Designing a minibinder against PtsN

The target is PtsN, a PTS IIA-like nitrogen-regulatory protein from Pseudomonadota: MNRLAQILPKENIRISLKATSKKRVFEQASLIFESRCNIARSKIFNSLFSREKLGSTGLGNGIAIPHGRLEGLKKSVAVVLSLDVPIPFDAIDGKAVDLLIFLLVPTSSSKDHLEILAEVANMLSDNKFIDELRYSASTDQLYEGICSWVQTDSKIAD

The starting binder has 64 residues: RLRRIIRDRRGGVFAYVIIRSRDTGELYLFVFIDREDLTDELRRELERFARRNGYRLVIILLDQ

This is the structural model for those sequences.
Amino acid sequence: MNRLAQILPKENIRISLKATSKKRVFEQASLIFESRCNIARSKIFNSLFSREKLGSTGLGNGIAIPHGRLEGLKKSVAVVLSLDVPIPFDAIDGKAVDLLIFLLVPTSSSKDHLEILAEVANMLSDNKFIDELRYSASTDQLYEGICSWVQTDSKIAD
Amino acid sequence: RLRRIIRDRRGGVFAYVIIRSRDTGELYLFVFIDREDLTDELRRELERFARRNGYRLVIILLDQ
């Protein structure tokens, strides 16, 4: 089981989400994280959004990987949002974003943060896989797509 | 080649991915790294590597 699948509860997936701005999407993700982590949504939002303000996490091709470290979090956790309508995200290629993988990690998990982000980014570089996720008809289908992903080797410096 | 850059112990630990834009065909080298590990020397090495290989370099800081 890949690292993303290990930290993504199926209940943390939303498809066809109606949100019109980056801020609204981050608010929705924060609500989902709050219901899972027993940490206030304002703290979650601030972690994710302050990191995003340092520079967009939009990787291009309609995809973003917003992320942050969170004090008080015991284990890494993800949220996946697929949007009904793509939103402006200041992505490197100028394209609007409609598929987001949010990642929160504990402040004590430095190396795991890097390894999880590298895997997720590598997963999202596969356009065929991305199209499978983007066009999933249900959260079950999207979840199964993520669970079945097999990572090609990605080199991480030690 | 990127493997040799990765092994630079002075630059600390980073991860990378290469992503091709569907619309333009441009290749992006995304580098994920903690701010404290991103030395000026490593940045210059990454910039040189990206230029040599036709990648547009994008550095993504993990947080702060």
């Amino acid at each position: 089981m890949n690292r993303l699948a290990q930290i993504l509860p199926k209940e943390n997936i939303r498809i066809s989400l109606k949100a019109t701005s980056k801020k609204r999407v981050f608010e929705q993700a924060s609500l989902i994280f709050e219901s899972r982590c027993n940490i206030a949504r304002s703290k979650i939002f601030n972690s994710l959004f302050s990191r995003e303000k340092l520079g967009s996490t939009g990787l291009g091709n309609g995809i973003a990987i917003p992320h942050g470290r969170l004090e008080g979090l015991k284990k890494s956790v993800a949220v996946v949002l697929s949007l009904d309508v793509p939103i402006p995200f200041d992505a490197i290629d100028g394209k609007a974003v409609d598929l987001l993988i949010f990642l929160l990690v504990p402040t004590s998990s430095s190396k795991d943060h890097l390894e999880i982000l590298a895997e997720v980014a590598n997963m999202l570089s596969d356009n065929k896989f991305i199209d499978e996720l983007r066009y999933s008809a249900s959260t079950d289908q999207l979840y199964e797509g993520i669970c079945s992903w097999v990572q090609t080797d990605s080199k991480i410096a030690d | 080649r990127l493997r040799r850059i990765i092994r630079d112990r002075r630059g600390g630990v980073f991860a990378y991915v290469i992503i091709r834009s569907r619309d333009t065909g441009e290749l992006y080298l995304f580098v994920f790294i903690d701010r404290e590990d991103l030395t000026d020397e490593l940045r210059r090495e990454l910039e040189r590597f990206a230029r040599r290989n036709g990648y547009r370099l994008v550095i993504i800081l993990l947080d702060q």

The site combines a helical target surface, including Leu114, Leu117, Ala118 and Ala121, with loops bearing Leu59, Asn61 and Ile92. The binder meets it with a sheet and adjoining loops. All structures and binding effects here are computed, not measured. Each variant mutates the working design, which is replaced only when a variant is predicted to bind better.

Problem: Should D63S be prioritized when choosing binders to make?

Solution: No, predicted binding falls. The binder's loop residue Asp63 lies near target Arg51 and Arg69. Serine gives up a negative charge that probably suits this positive neighborhood.

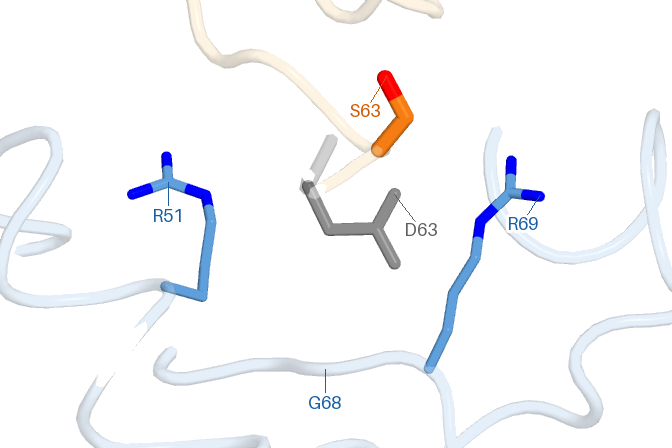
D63S near target Arg51 and Arg69, with the old side chain gray, the new one orange and target residues blue. Dashes in these pictures mark polar contacts in a single prediction; only those that persist from model to model count as bonds in the text.

Problem: Does V13M/F32I gain or lose affinity?

Solution: It loses predicted affinity. On the binder's second strand, Met13 keeps valine's contact with target Leu114 and adds Lys111. On the third, Ile32 trades phenylalanine's contacts with target Ile65 and Ala121 for Leu114 and Ala118. The smaller side chain may fill this hydrophobic patch less well.

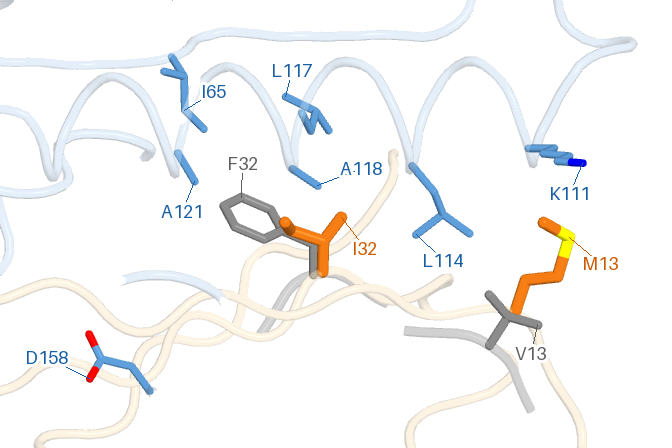
V13M/F32I with target Ile65, Lys111, Leu114, Leu117 and Ala121.

Problem: Does V13D/R22M strengthen, weaken or preserve binding?

Solution: It preserves binding, by this estimate. Binder Asp13 exchanges packing on target Leu114 for a salt bridge to Lys111. In a binder loop, Met22 retains contact with target Asn61 and Asn127, losing both arginine's salt bridge to Asp131 and its like-charge approach to Arg134. These changes may offset one another.

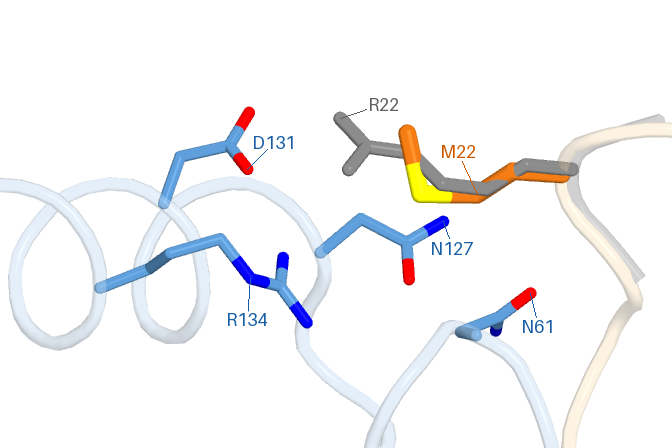
R22M beside target Asn61, Asn127, Asp131 and Arg134.

Problem: What is the impact of A15L/F30V/V58F on binding strength?

Solution: Predicted strength decreases. The binder's strand positions 15 and 58 grow without finding new partners. Its third-strand Phe30 rests on target Leu59 and Ile92, whereas valine only grazes Leu59. That lost packing is a plausible cause, though crowding by the larger residues could contribute.

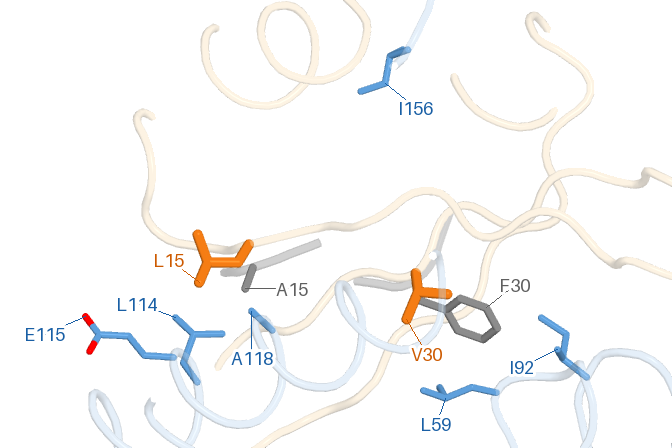
A15L/F30V with target Leu59, Ile92, Leu114 and Ala118.

Problem: Does V13P/S21A deserve priority?

Solution: No, binding is predicted to fall. Binder Pro13 largely loses contact with target Leu114, while binder position 21 merely brushes target Asn61 before and after. Proline lacks a backbone NH and may disturb the strand.

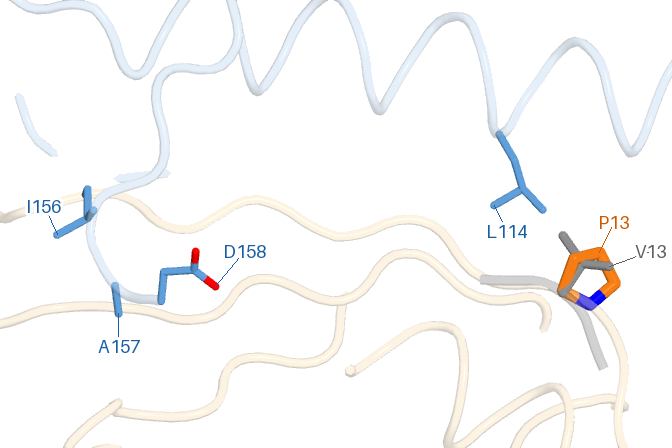
V13P beside target Leu114.

Problem: Does A15Y/Y16W/L62I gain or lose affinity?

Solution: It loses predicted affinity, and no reliable pose emerges. Binder Ala15 sits against target Leu114 and Ala118, where tyrosine may not fit. Binder Tyr16 has no consistent target partner, and its loop residue Leu62 leans on target Leu114. The three effects cannot be separated.

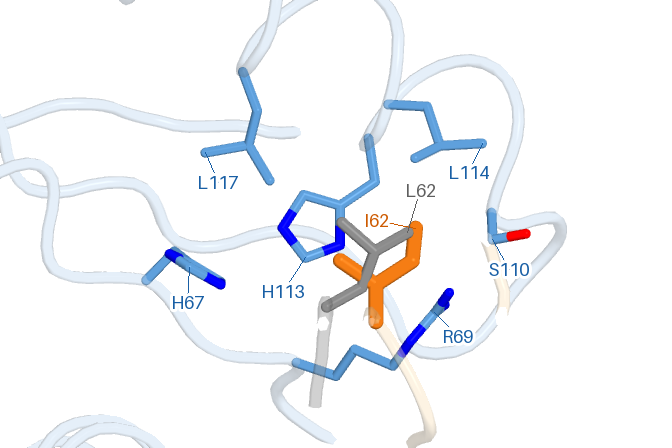
L62I near target His113, Leu114 and Leu117.

Problem: What is the best estimate for I18D/I19T?

Solution: Predicted binding weakens greatly, and the model cannot place the binder with confidence. Second-strand Ile19 packs against target Leu59 and Ser125, while neighboring Ile18 hardly reaches the target. Making both polar could cost interface packing, destabilize the fold, or both.

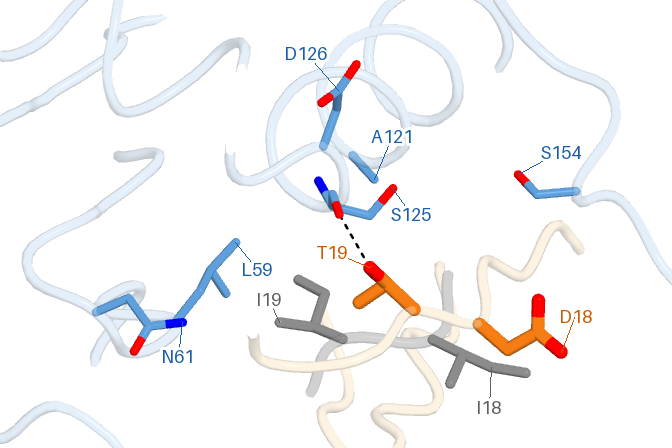
I18D/I19T near target Leu59, Ala121 and Ser125.

Problem: How does V17Q affect binding strength?

Solution: Predicted strength decreases sharply, leaving no dependable pose. Binder Val17, midway along the second strand, fits against target Ala121 and Asn122. This spot probably favors a compact nonpolar side chain over long, polar glutamine.

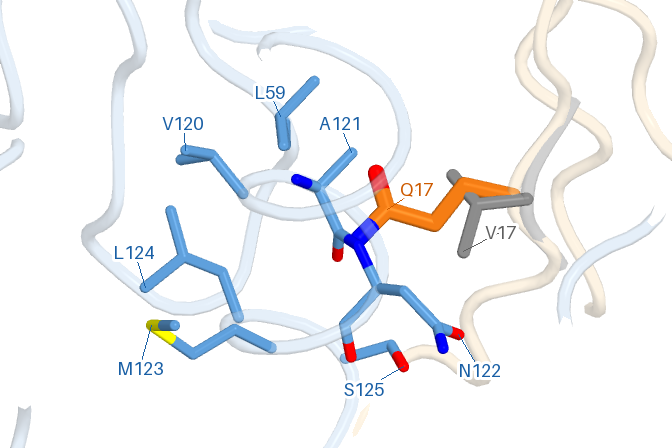
V17Q laid onto the earlier design's pose, near target Leu59, Ala121 and Asn122.

Problem: Should L62Y be prioritized?

Solution: No, predicted binding falls. Binder Tyr62 leaves target Leu114 for His67, Arg69, Val105, His113 and Leu117, and hydrogen bonds to the Gly68 backbone. The binder also shifts, so accommodating the ring may cost more than these contacts repay.

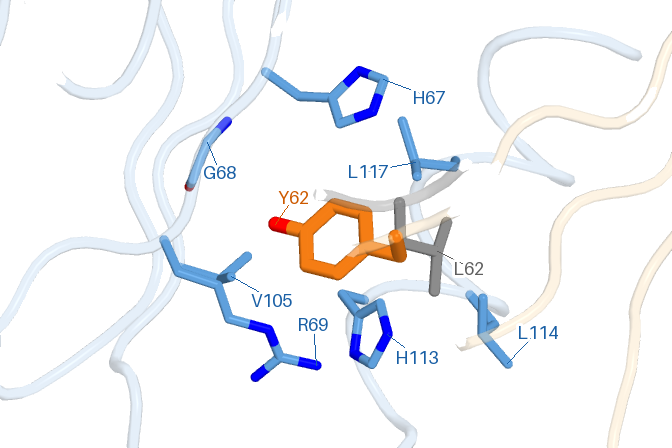
L62Y among target His67, Gly68, Arg69, His113 and Leu117.

Problem: Does L62M gain or lose affinity?

Solution: It is expected to lose affinity. Binder Met62 leaves target Leu114 for His67, His113 and Leu117. The pose moves, breaking binder Arg20's backbone hydrogen bond to target Asn61 and packing on target Leu59 and Ile92. Leucine's shape seems to hold the binder in better register.

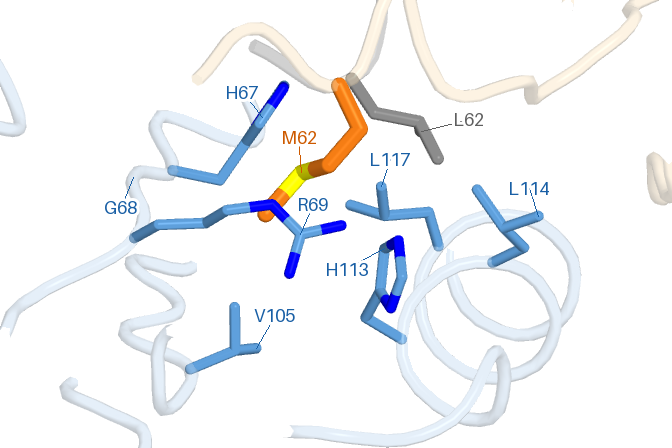
L62M with target His67, His113, Leu114 and Leu117.

Problem: Does L2N/I60K strengthen, weaken or preserve binding?

Solution: It strengthens predicted binding and becomes the working design. The binder's fourth-strand Ile60 only skims the target, but lysine donates a hydrogen bond to the backbone of target Ser56. Binder Asn2 makes only faint contacts. As the pose shifts, binder Arg4 hydrogen bonds to target Asn122 and binder Ile5 meets target Glu115. Either mutation could contribute.

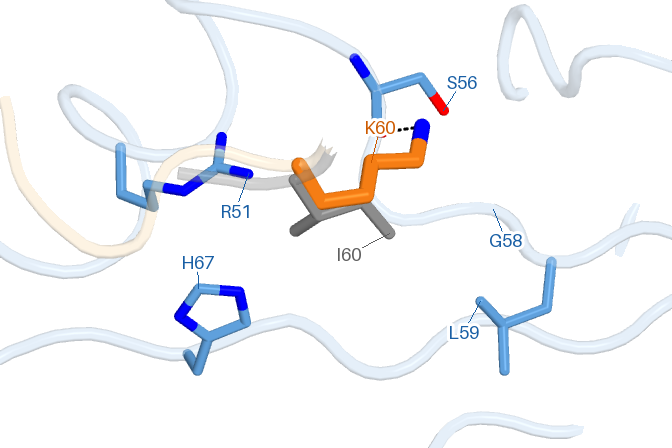
I60K near target Arg51, Ser56 and Gly58.

Problem: What does V13E/F30M/K60N do to binding strength?

Solution: Computed strength decreases. Binder Glu13 loosens the contact with target Leu114, and binder Met30 keeps target Leu59 but loses Ile92. Binder Asn60, probably too short, drops the hydrogen bond to target Ser56. Any of these losses could matter.

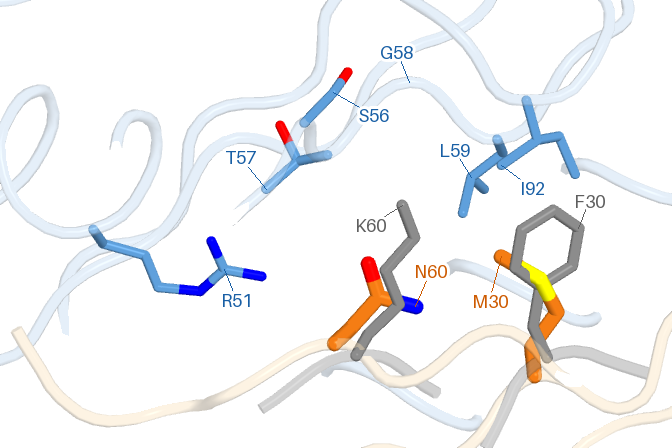
F30M/K60N near target Ser56, Leu59 and Ile92.

Problem: Is R22H/L62T worth prioritizing?

Solution: No, predicted binding falls steeply and the pose becomes uncertain. The mutations disturb both ends of the interface, where binder Arg22 meets target Asn61 and Asp131 and binder Leu62 meets target Leu114. Small, polar threonine may replace leucine poorly, but histidine could share the blame.

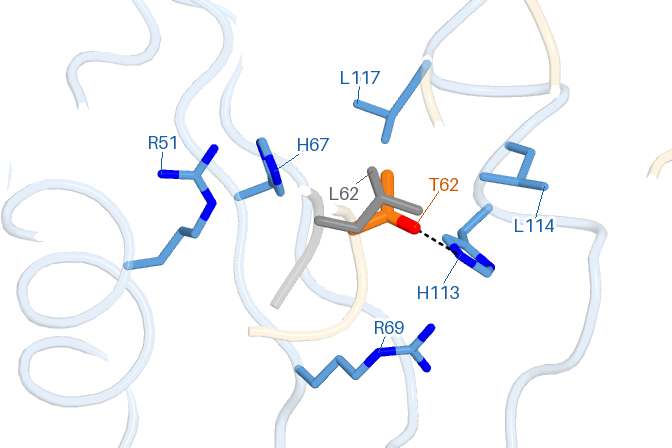
L62T near target His113, Leu114 and Leu117.

Problem: Does F49K gain or lose affinity?

Solution: Neither; predicted affinity is about the same, and the working design stays. Phe49, on the binder's helix, touches the target's terminal Asp158, while lysine finds no lasting partner. This peripheral contact appears dispensable.

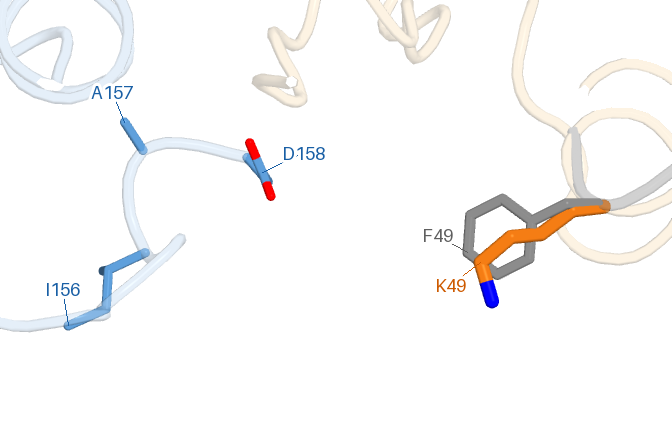
F49K near target Ile156, Ala157 and Asp158.

Problem: What is the best estimate for F30H?

Solution: It strengthens binding, by this estimate, and is carried forward. Binder His30 gives up target Ile92 but still packs on Leu59 and now hydrogen bonds to its backbone. Binder Lys60 also gains a bond to the target's Gly58 backbone. A polar ring seems to suit this loop by offering packing and hydrogen bonding together, which neither valine nor methionine provides here.

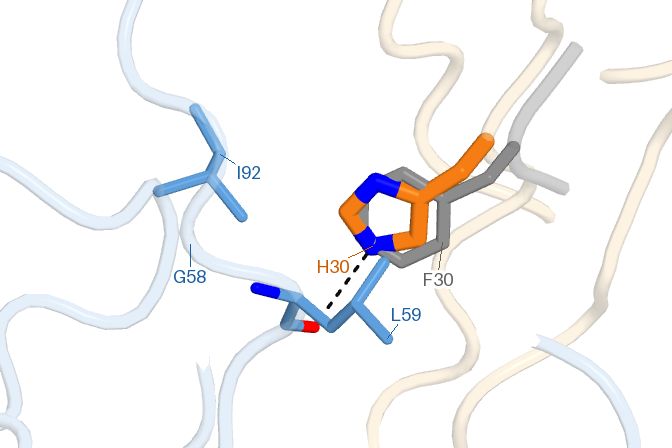
F30H with target Gly58, Leu59 and Ile92.

Problem: How does I19M/F32W/Q64P affect binding strength?

Solution: Predicted strength increases, and all three mutations join the working design. Binder Met19 extends from target Ser125 to Leu59 and Leu124. Binder Trp32 loses target Ile65 but bridges Leu59, Leu117 and Ala121. The binder's terminal Pro64 adds target Ser50 and Arg51 to its Leu54 contact. Fuller packing probably explains the gain, though no single mutation can be credited.

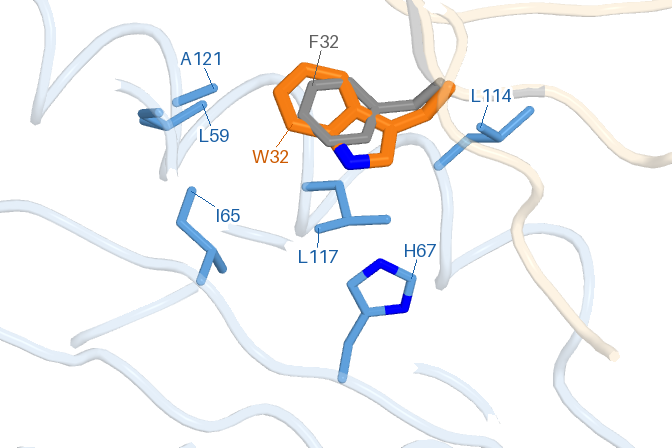
F32W among target Leu59, Ile65, Leu117 and Ala121.

Problem: Should V17M/R22E/D23E be prioritized?

Solution: No, predicted binding falls a long way. Binder Met17 reaches target Leu59 and Ser125, apparently displacing binder Met19 from target Leu124 and Ser125. Binder Glu22 gains a hydrogen bond to target Asn127 but replaces the Asp131 salt bridge with a like charge, and binder Glu23 loses the bridge to target Lys95. Crowding and poorer charge pairing may both count.

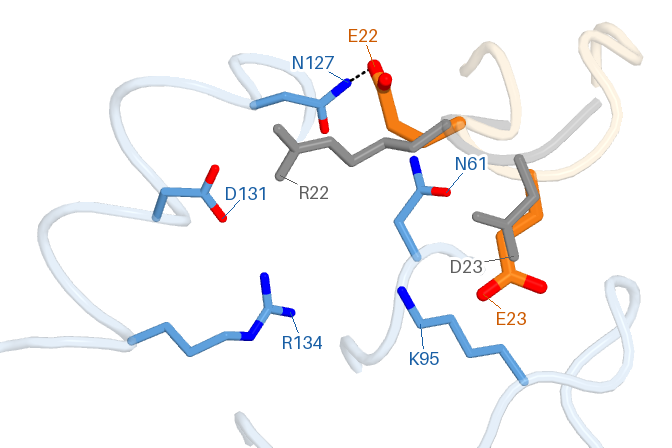
R22E/D23E near target Lys95, Asn127, Asp131 and Arg134.

Problem: Does V13M/I18V gain or lose affinity?

Solution: Neither; predicted affinity is roughly conserved, so the working design stands. Binder Met13 again touches target Lys111 and Leu114, while binder position 18 remains marginal. This tolerance hints that F32I was the costly half of V13M/F32I, although the backgrounds differ.

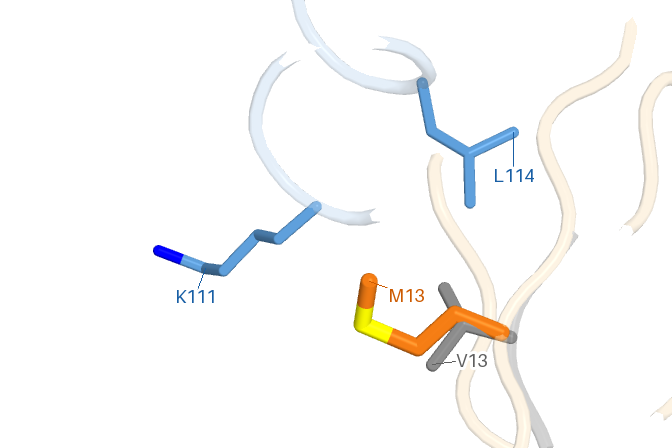
V13M beside target Lys111 and Leu114.

The best design carries L2N/I19M/F30H/F32W/I60K/Q64P. It is predicted to bind far better than the start, with a confidently modelled interface: RNRRIIRDRRGGVFAYVIMRSRDTGELYLHVWIDREDLTDELRRELERFARRNGYRLVIKLLDP

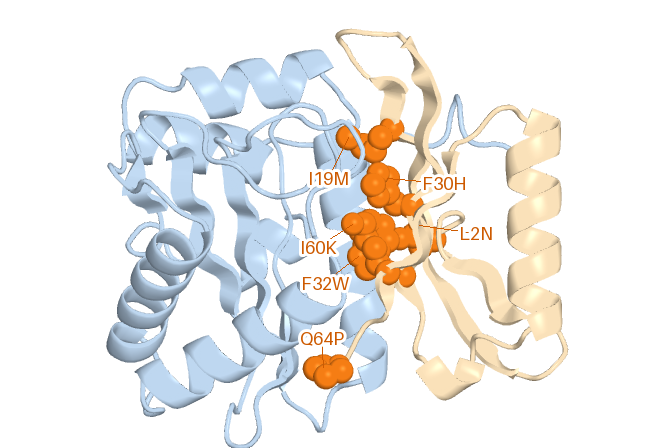
The final complex, with the target pale blue, the binder pale orange and side chains that differ from the start as orange spheres.

For this target, the predictions favor a closely fitted nonpolar center. That means compact binder Ala15 and Val17 against target Ala118 and Ala121, a large aromatic at binder position 32, and a flexible hydrophobe at 19 reaching target Leu59 and Leu124. Along the target backbone from Ser56 to Leu59, they favor hydrogen-bonding side chains, namely binder His30 and Lys60. Of these, only Val17 and His30 are supported by single mutations.

At the edges, the predictions favor keeping binder Leu62 on target Leu114, Asp63 near target Arg69, and Asp23 paired with target Lys95. Binder position 49 appears tolerant, as does 13 for some side chains. They argue against long or polar residues at 17, smaller ones at 30 and 32, proline in the second strand, and extra contacts at 62 that pull the binder out of place.